The target is Stress-response A/B barrel domain-containing protein.

Target sequence: MVKHILFVKMKDNSIEQCEKVKALFLSMKEQIPFLREVQVGIDYLHSQRSYDVVLELVVDDRQALEDYQKNTYHVEKVKPYIHAVRSGSATVDYEY

Starting nanobody, numbered sequentially along the chain: EVQLVESGGGLVQTGGSLRLSCTASGSISSFNLMGWYRQVPGTQYELVAGIIDNGSTYYEDSVKGRFTISRDNAKNTLYLQMNSLKPEDTGMYYCAGFNFTTGRSSWGQGTQVTVSS

Folding the sequences together gives this model.
């Protein structure tokens, strides 16, 4: 299994904007059938080190993660929206 | 179902300008993302410029500073102002809108942009 974790820092971190990002990420579960798990959280603490939204994906292997990164829904819809709203991001990818 | 119709394509010389328009048959305010996509033969669609529901914009690096996306919700119209055009900007340009709550997408039929050297 491979886990992909993405932290998003929002230009506007209002709950309304974070909920839109959460809805977009969760929509990937139906649109990208090989995703095993899609989990999304919105940060509540707002510390200096906090990001605003977290995405956690689980896929079968490294090839499946590459397929996700190239996936049409991800590339054409998810990525452009996230790039428009984010001020920063960080990722961790690991096997387990 | 919202229908999208593009216009404003054509033949233009290097360094020239074009303005693309995309007129919708209904309200565009429901789209979370609207954008202009380009297909160059032998390649997949790529998003050239996008505008999201909060008004924020996205541009592919190769067009930043040259292209400007805008919309007029009252007229249900999306625009792409294309300046300082280069031969590599040649392609079929599609207007598209996506509602990720419903999962629906709308695509126009495309308008050809050809930039001569």
């Amino acid at each position: 299994m491979v886990k992909h974790i993405l932290f998003v820092k929002m230009k506007d971190n209002s709950i309304e904007q974070c909920e839109k990002v959460k809805a977009l990420f969760l929509s990937m579960k139906e649109q990208i059938p090989f995703l095993r798990e899609v989990q999304v959280g919105i940060d509540y603490l707002h510390s200096q080190r906090s990001y605003d939204v977290v995405l956690e994906l689980v896929v079968d292997d490294r090839q499946a993660l590459e397929d996700y990164q190239k996936n049409t829904y991800h590339v054409e819809k998810v990525k452009p929206y996230i790039h428009a709203v984010r001020s920063g991001s960080a990722t961790v990818d690991y096997e387990y | 179902e919202v229908q999208l119709v593009e216009s404003g394509g054509g033949l233009v010389q290097t360094g020239g300008s074009l303005r693309l328009s995309c007129t919708a048959s209904g309200s565009i305010s429901s789209f979370n993302l609207m954008g202009w996509y380009r297909q160059v033969p032998g390649t997949q669609y790529e998003l050239v410029a996008g505008i999201i529901d909060n008004g924020s914009t996205y541009y592919e690096d190769s067009v930043k500073g040259r292209f400007t996306i805008s919309r007029d919700n009252a007229k249900n119209t999306l625009y792409l102002q294309m300046n300082s055009l280069k031969p590599e900007d040649t392609g079929m340009y599609y207007c598209a809108g996506f509602n990720f709550t419903t999962g629906r997408s709308s695509w126009g039929q495309g308008t050809q942009v050809t930039v001569s050297s």

All structures and binding outcomes here are computed predictions, not measurements.

## Trial 1: T57L

The T57L variant is predicted to bind better than the starting design, and becomes the baseline for the next comparison. Threonine and leucine at this CDR2 position both only graze target A84. Binder N54 now rests against target Q17, but the contacts of position 57 itself do not explain the gain.

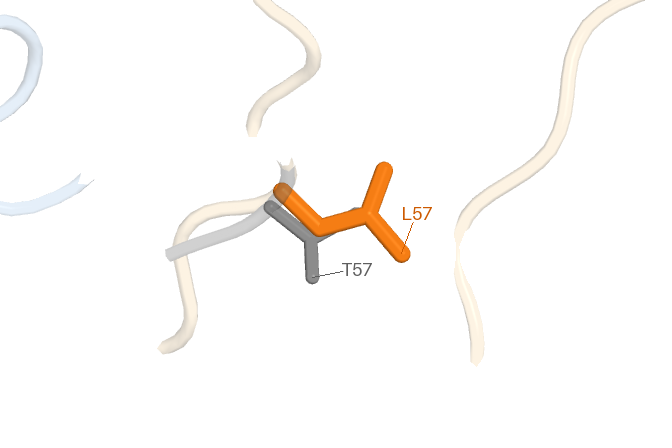
T57L, with the old side chain gray and the new one orange; target residues, blue in close-ups, are too distant to appear here. These views use one predicted model apiece and draw its polar contacts as dashes; the text follows the consensus of the predictions, so the two can differ.

## Trial 2: I52V, Y58N and N99R

Together, I52V, Y58N and N99R seem to help predicted binding greatly, and all three enter the baseline. In CDR2, the smaller V52 keeps isoleucine's contacts with target Y81 and A84. Where Y58 lies against target P80 and H83, N58 hydrogen-bonds to the P80 backbone and touches A84. Position 99, in CDR3, has no lasting target contact in either form.

Elsewhere, binder Q44 gains a hydrogen bond to the backbone of target K70, binder S105 gains one to target K77, and binder W107 meets target E76. The smaller CDR2 side chains may let the nanobody seat more closely, though no single substitution can take the credit.

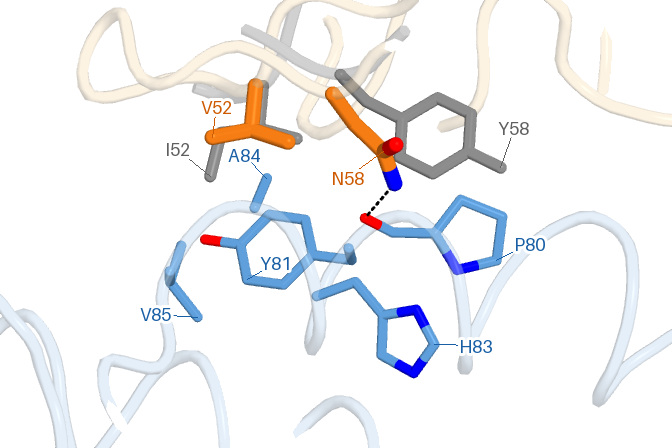
I52V and Y58N beside target P80, Y81, H83, A84 and V85.

## Trial 3: S56L

For this binder, S56L is predicted to be about neutral, so the baseline stands. Serine in this CDR2 position touches target A84, whereas the longer leucine reaches K11 and V85. One contact patch apparently serves as well as the other.

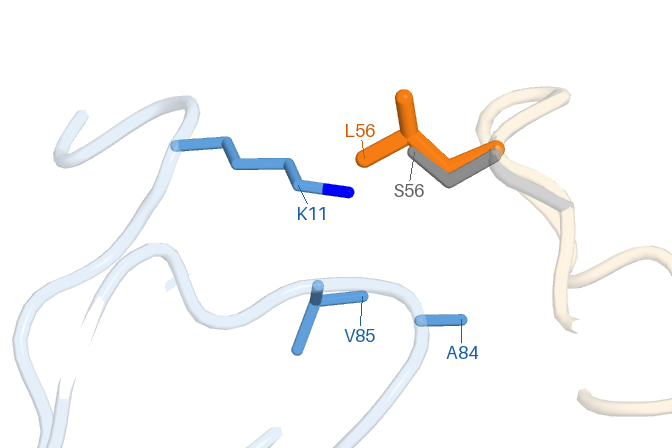
S56L with target K11, A84 and V85.

## Trial 4: N54D, N58F and F98Y

With N54D, N58F and F98Y, predicted affinity falls, and the set is dropped. Binder D54 loses asparagine's hydrogen bond to target Q17. F58 lies against target P80 and H83, but its ring cannot hydrogen-bond to the P80 backbone. In CDR3, Y98 adds a hydrogen bond to target Y73 and stays on K77, but leaves L24. Framework residues Q44 and Y45 also lose their bonds to target K70 and E76, respectively. Any of these losses could contribute.

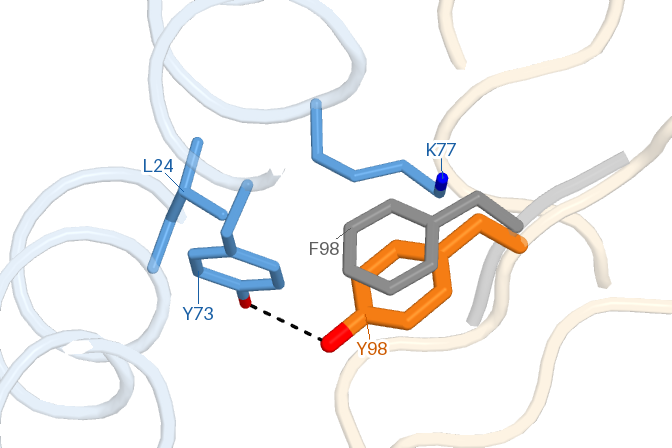
F98Y with target L24, Y73 and K77.

## Trial 5: S105R

Modelled with the target, the S105R variant appears a much weaker binder and is discarded. This CDR3 serine hydrogen-bonds to target K77, which arginine only brushes. Binder L33 also loses its packing against K77, as does binder D53 against target K20. A bulky positive side chain beside a lysine plausibly brings both crowding and repulsion.

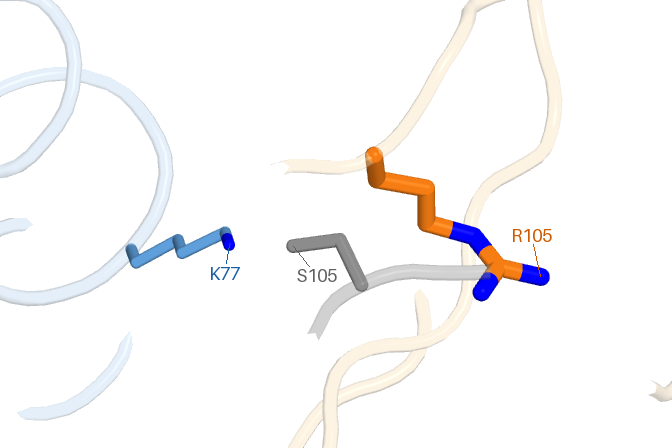
S105R beside target K77.

## Trial 6: F100I

Next to the baseline, the F100I variant is predicted to bind better, and it is carried forward. Phenylalanine at this CDR3 position contacts target L24 and Y81, while isoleucine sits against A23 and L24. A compact, branched side chain may fit this nonpolar stretch of helix more snugly, even though binder L33 loosens its contact with target K77.

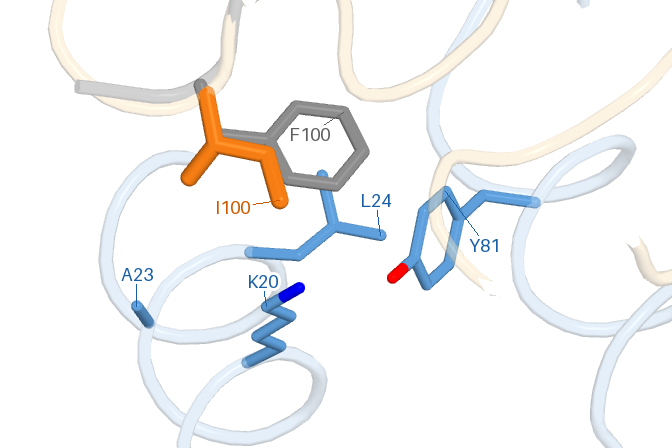
F100I with target K20, A23, L24 and Y81.

## Trial 7: S29T

The S29T variant shows no real gain or loss in predicted binding and is not adopted. Neither side chain at this CDR1 position makes steady contact with the target, so the extra methyl group probably has little to act on.

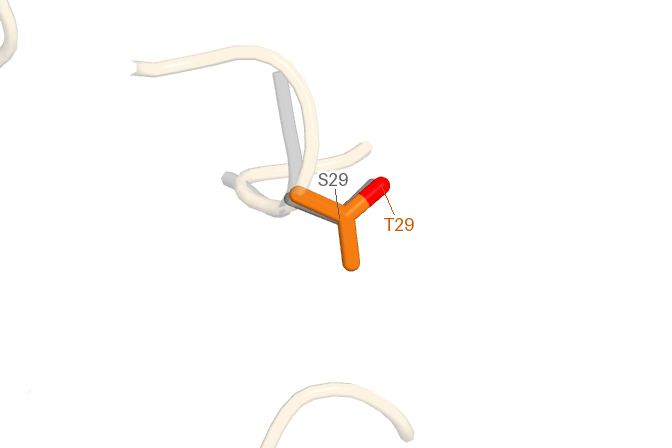
S29T, with no target residue near enough to show.

## Trial 8: N32V

N32V seems to hurt predicted binding badly, and N32 stays. Both residues at this CDR1 position lie against target Y81, so the contacts do not explain the loss. One possibility is that valine, branched close to the backbone, disturbs the loop's shape.

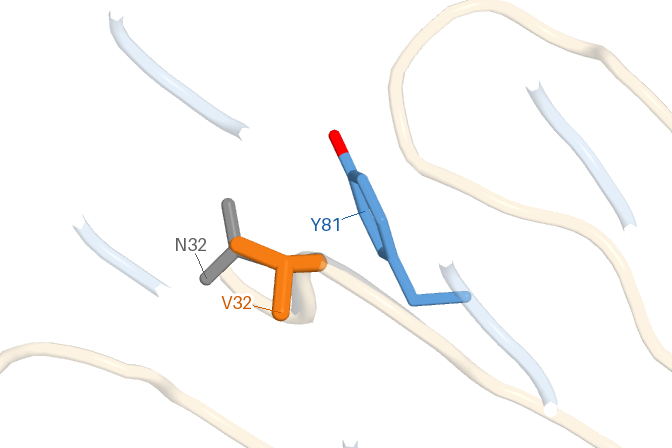
N32V beside target Y81.

## Trial 9: N32Y, N54L and F98L

For this binder, combining N32Y, N54L and F98L severely hinders predicted binding, and none is kept. In the baseline, N32 touches target Y81, N54 hydrogen-bonds to target Q17, and F98 sits among target L24, Y73 and K77. The variant cannot be placed reliably on the target, so its contacts and each substitution's share of the loss are unknown.

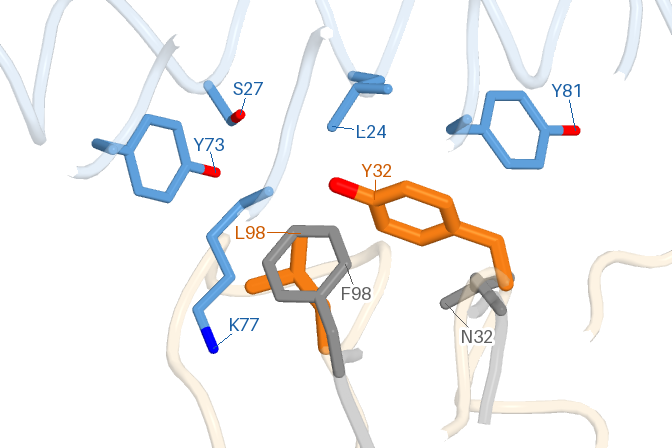
F98L and N32Y with target L24, S27, Y73, K77 and Y81.

## Trial 10: S30I

With S30I, predicted affinity stays about level, and the baseline is unchanged. Neither serine nor isoleucine at this CDR1 position engages the target consistently. Binder I100 picks up a contact with target Y81, with no evident benefit.

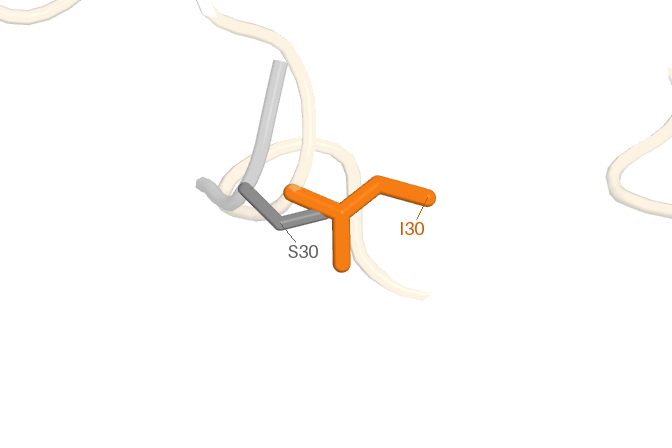
S30I, with no target residue close enough to draw.

## Trial 11: N54S

In the modelled complex, the N54S variant seems no different as a binder, so N54 remains. The shorter serine gives up the hydrogen bond to target Q17 and only skims Q17 and V85. Binder D53 loses packing against target K20 and Y81, while binder Q44 and I100 gain it against target V75 and Y81, respectively. The Q17 bond appears dispensable, or its loss is offset.

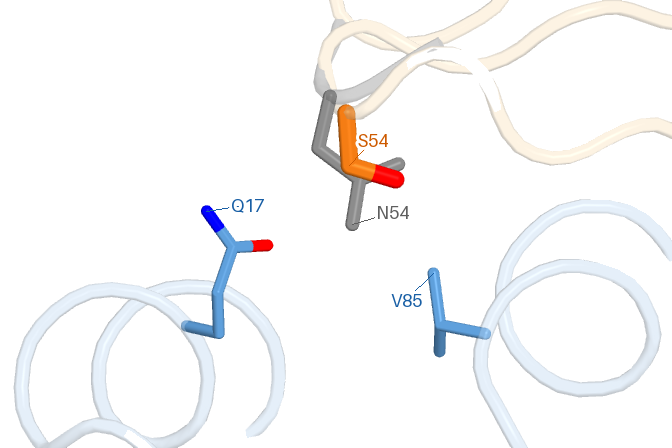
N54S with target Q17 and V85.

## Trial 12: S105T

Compared with the baseline, the S105T variant is expected to bind about equally well and is not taken up. Threonine rests against target K77 without serine's hydrogen bond. This suggests that the damage from S105R comes from arginine's size or charge more than from the missing bond.

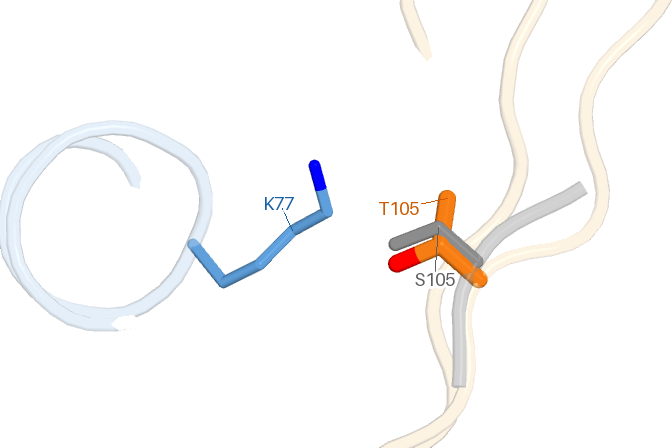
S105T beside target K77.

## Trial 13: L33H

The L33H variant is one to drop, with far worse predicted binding. Leucine at this CDR1 position lightly touches target E76, K77, P80 and Y81, whereas histidine settles against P80. Binder N58 loses its hydrogen bond to the P80 backbone, and binder D53 its packing against target K20 and Y81. New contacts from binder N58 to target H83 and binder I100 to target Y81 do not compensate. A rigid, polar ring here may unsettle its neighbours.

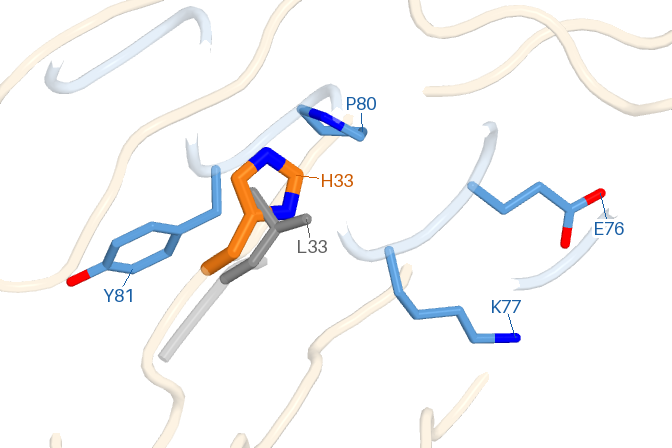
L33H with target E76, K77, P80 and Y81.

## Trial 14: D53L

D53L appears to damage predicted binding greatly and is rejected. This CDR2 aspartate forms a salt bridge with target K20 and a hydrogen bond with Y81, lying against both. Leucine holds no steady contact, and binder V52 also slips off target A84. Since the two side chains have similar shapes, the carboxylate is probably what matters.

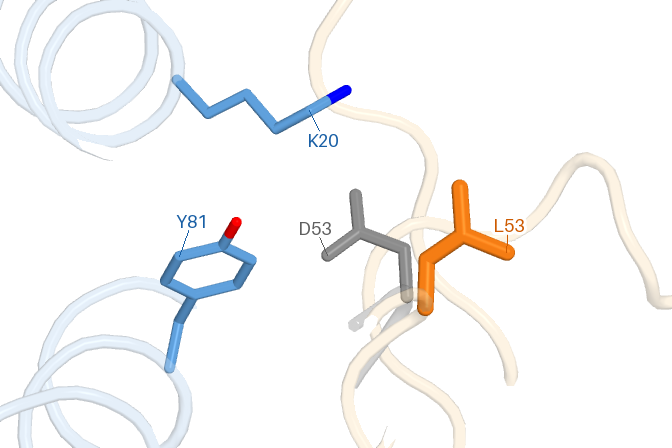
D53L with target K20 and Y81.

## Trial 15: L33E, N54L and F98D

For this binder, L33E, N54L and F98D together strongly hinder predicted binding and are discarded. No dependable bound arrangement emerges. Although binder L33 and F98 lie near the positive target K77, they also border nonpolar surface, on target P80 and L24 respectively. Burying carboxylates there may be costly, but the substitutions' effects cannot be separated.

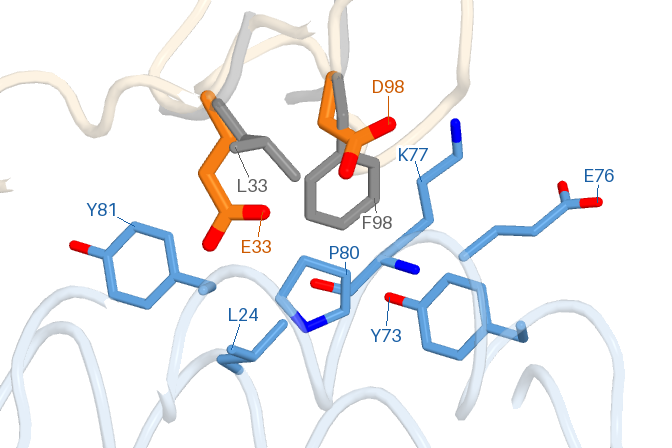
F98D and L33E, laid onto the baseline's pose, with target L24, Y73, E76, K77, P80 and Y81.

## Trial 16: F98G

With F98G, computed affinity falls sharply, so F98 is retained. Its ring contacts target L24, Y73 and K77, whereas glycine hardly reaches K77. The backbone of binder R99 replaces S105 in hydrogen-bonding to K77, and binder I100 gains target K20 and Y81 as binder D53 loses packing on Y81. Removing the ring likely leaves a gap and a more flexible loop.

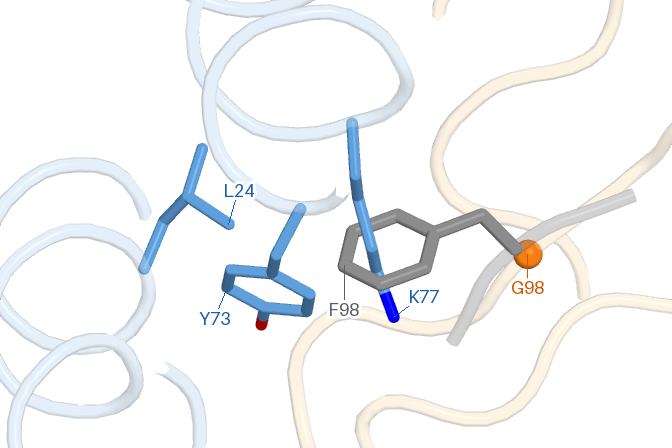
F98G with target L24, Y73 and K77.

## Trial 17: F98W

Modelled in complex, the F98W variant looks a far weaker binder and is set aside. Tryptophan meets the same target residues as phenylalanine, L24, Y73 and K77, so the contacts alone give no explanation. Together with F98G, the result suggests a site with a narrow tolerance for size.

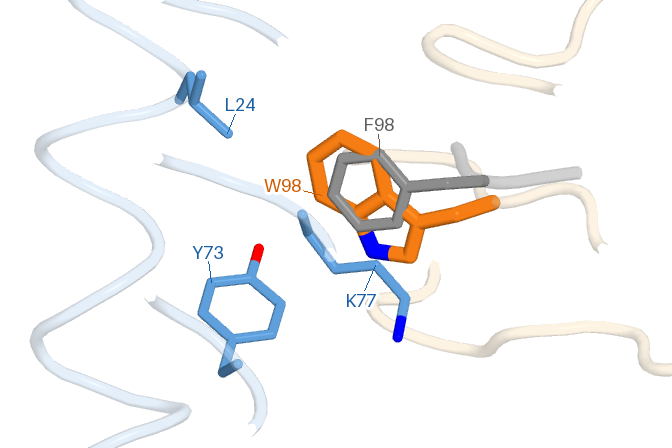
F98W with target L24, Y73 and K77.

## Trial 18: T102I

Against the baseline, the T102I variant is predicted to bind worse and is not kept. This CDR3 threonine just brushes target Q31, and isoleucine makes no lasting contact. So small a change in contact does not clearly account for the loss.

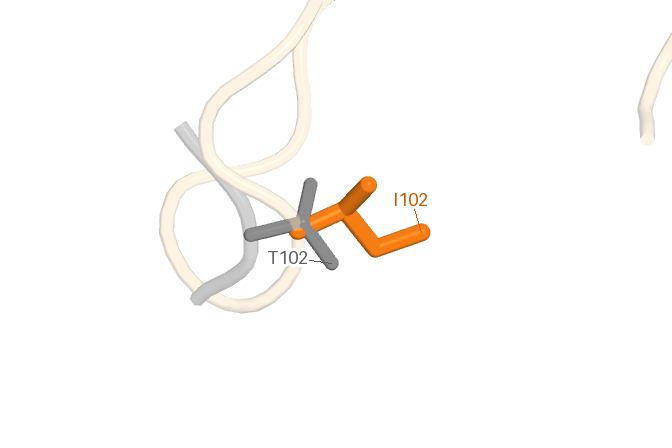
T102I, with no target residue near enough to appear.

## Trial 19: S56A

The S56A variant neither gains nor loses appreciably in predicted binding, and S56 stays. Alanine preserves the contact with target A84, though binder D53 loses its packing against target Y81. As with S56L, the serine hydroxyl seems unnecessary.

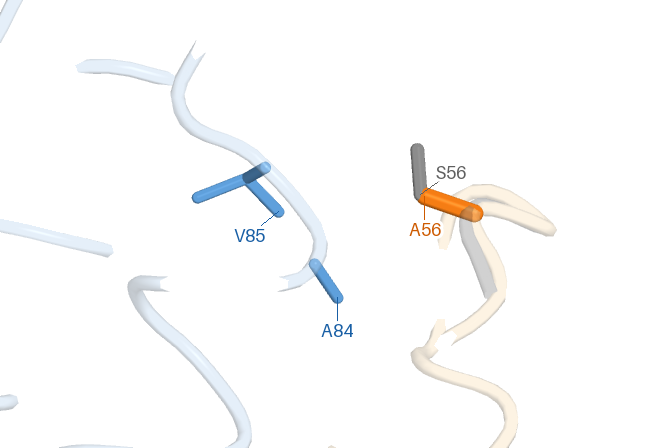
S56A with target A84 and V85.

## The resulting design

The best design overall carries I52V, T57L, Y58N, N99R and F100I, and is predicted to bind far better than the starting nanobody.

Final sequence: EVQLVESGGGLVQTGGSLRLSCTASGSISSFNLMGWYRQVPGTQYELVAGIVDNGSLNYEDSVKGRFTISRDNAKNTLYLQMNSLKPEDTGMYYCAGFRITTGRSSWGQGTQVTVSS

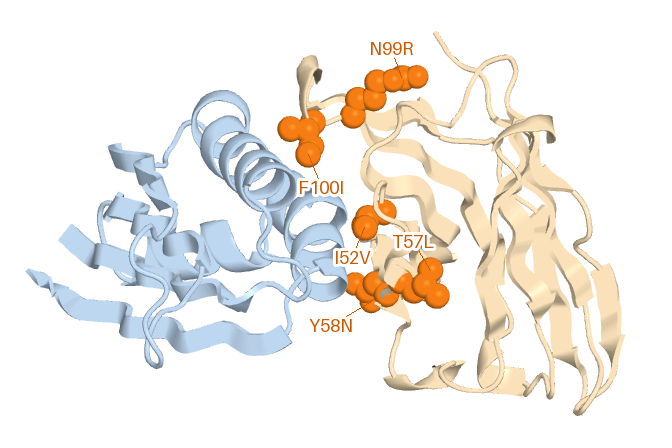
The final complex, with the target pale blue, the binder pale orange and the side chains that differ from the start as orange spheres.

The predictions favor a binder that covers the target's helical surface around K20, L24, K77, P80 and Y81. In CDR3, they favor phenylalanine at 98, against target L24, Y73 and K77, and isoleucine at 100, against target A23 and L24. Position 105 suits a small, uncharged residue beside target K77. In CDR2, they favor aspartate at 53, paired with target K20 and Y81. V52 and the backbone-bonding N58 are supported only as part of a set with R99, and L57 helps for unclear reasons. CDR1 does best with N32 and L33 among the residues tried, while framework Y37 and L47 contact target E76 and P80 but remain untested.

Binder positions 29, 30, 54 and 56 tolerate the single substitutions tried, without predicted gain. The models argue against removing or enlarging the ring at 98, replacing the carboxylate at 53 with leucine, and introducing valine at 32, histidine at 33, isoleucine at 102 or arginine at 105.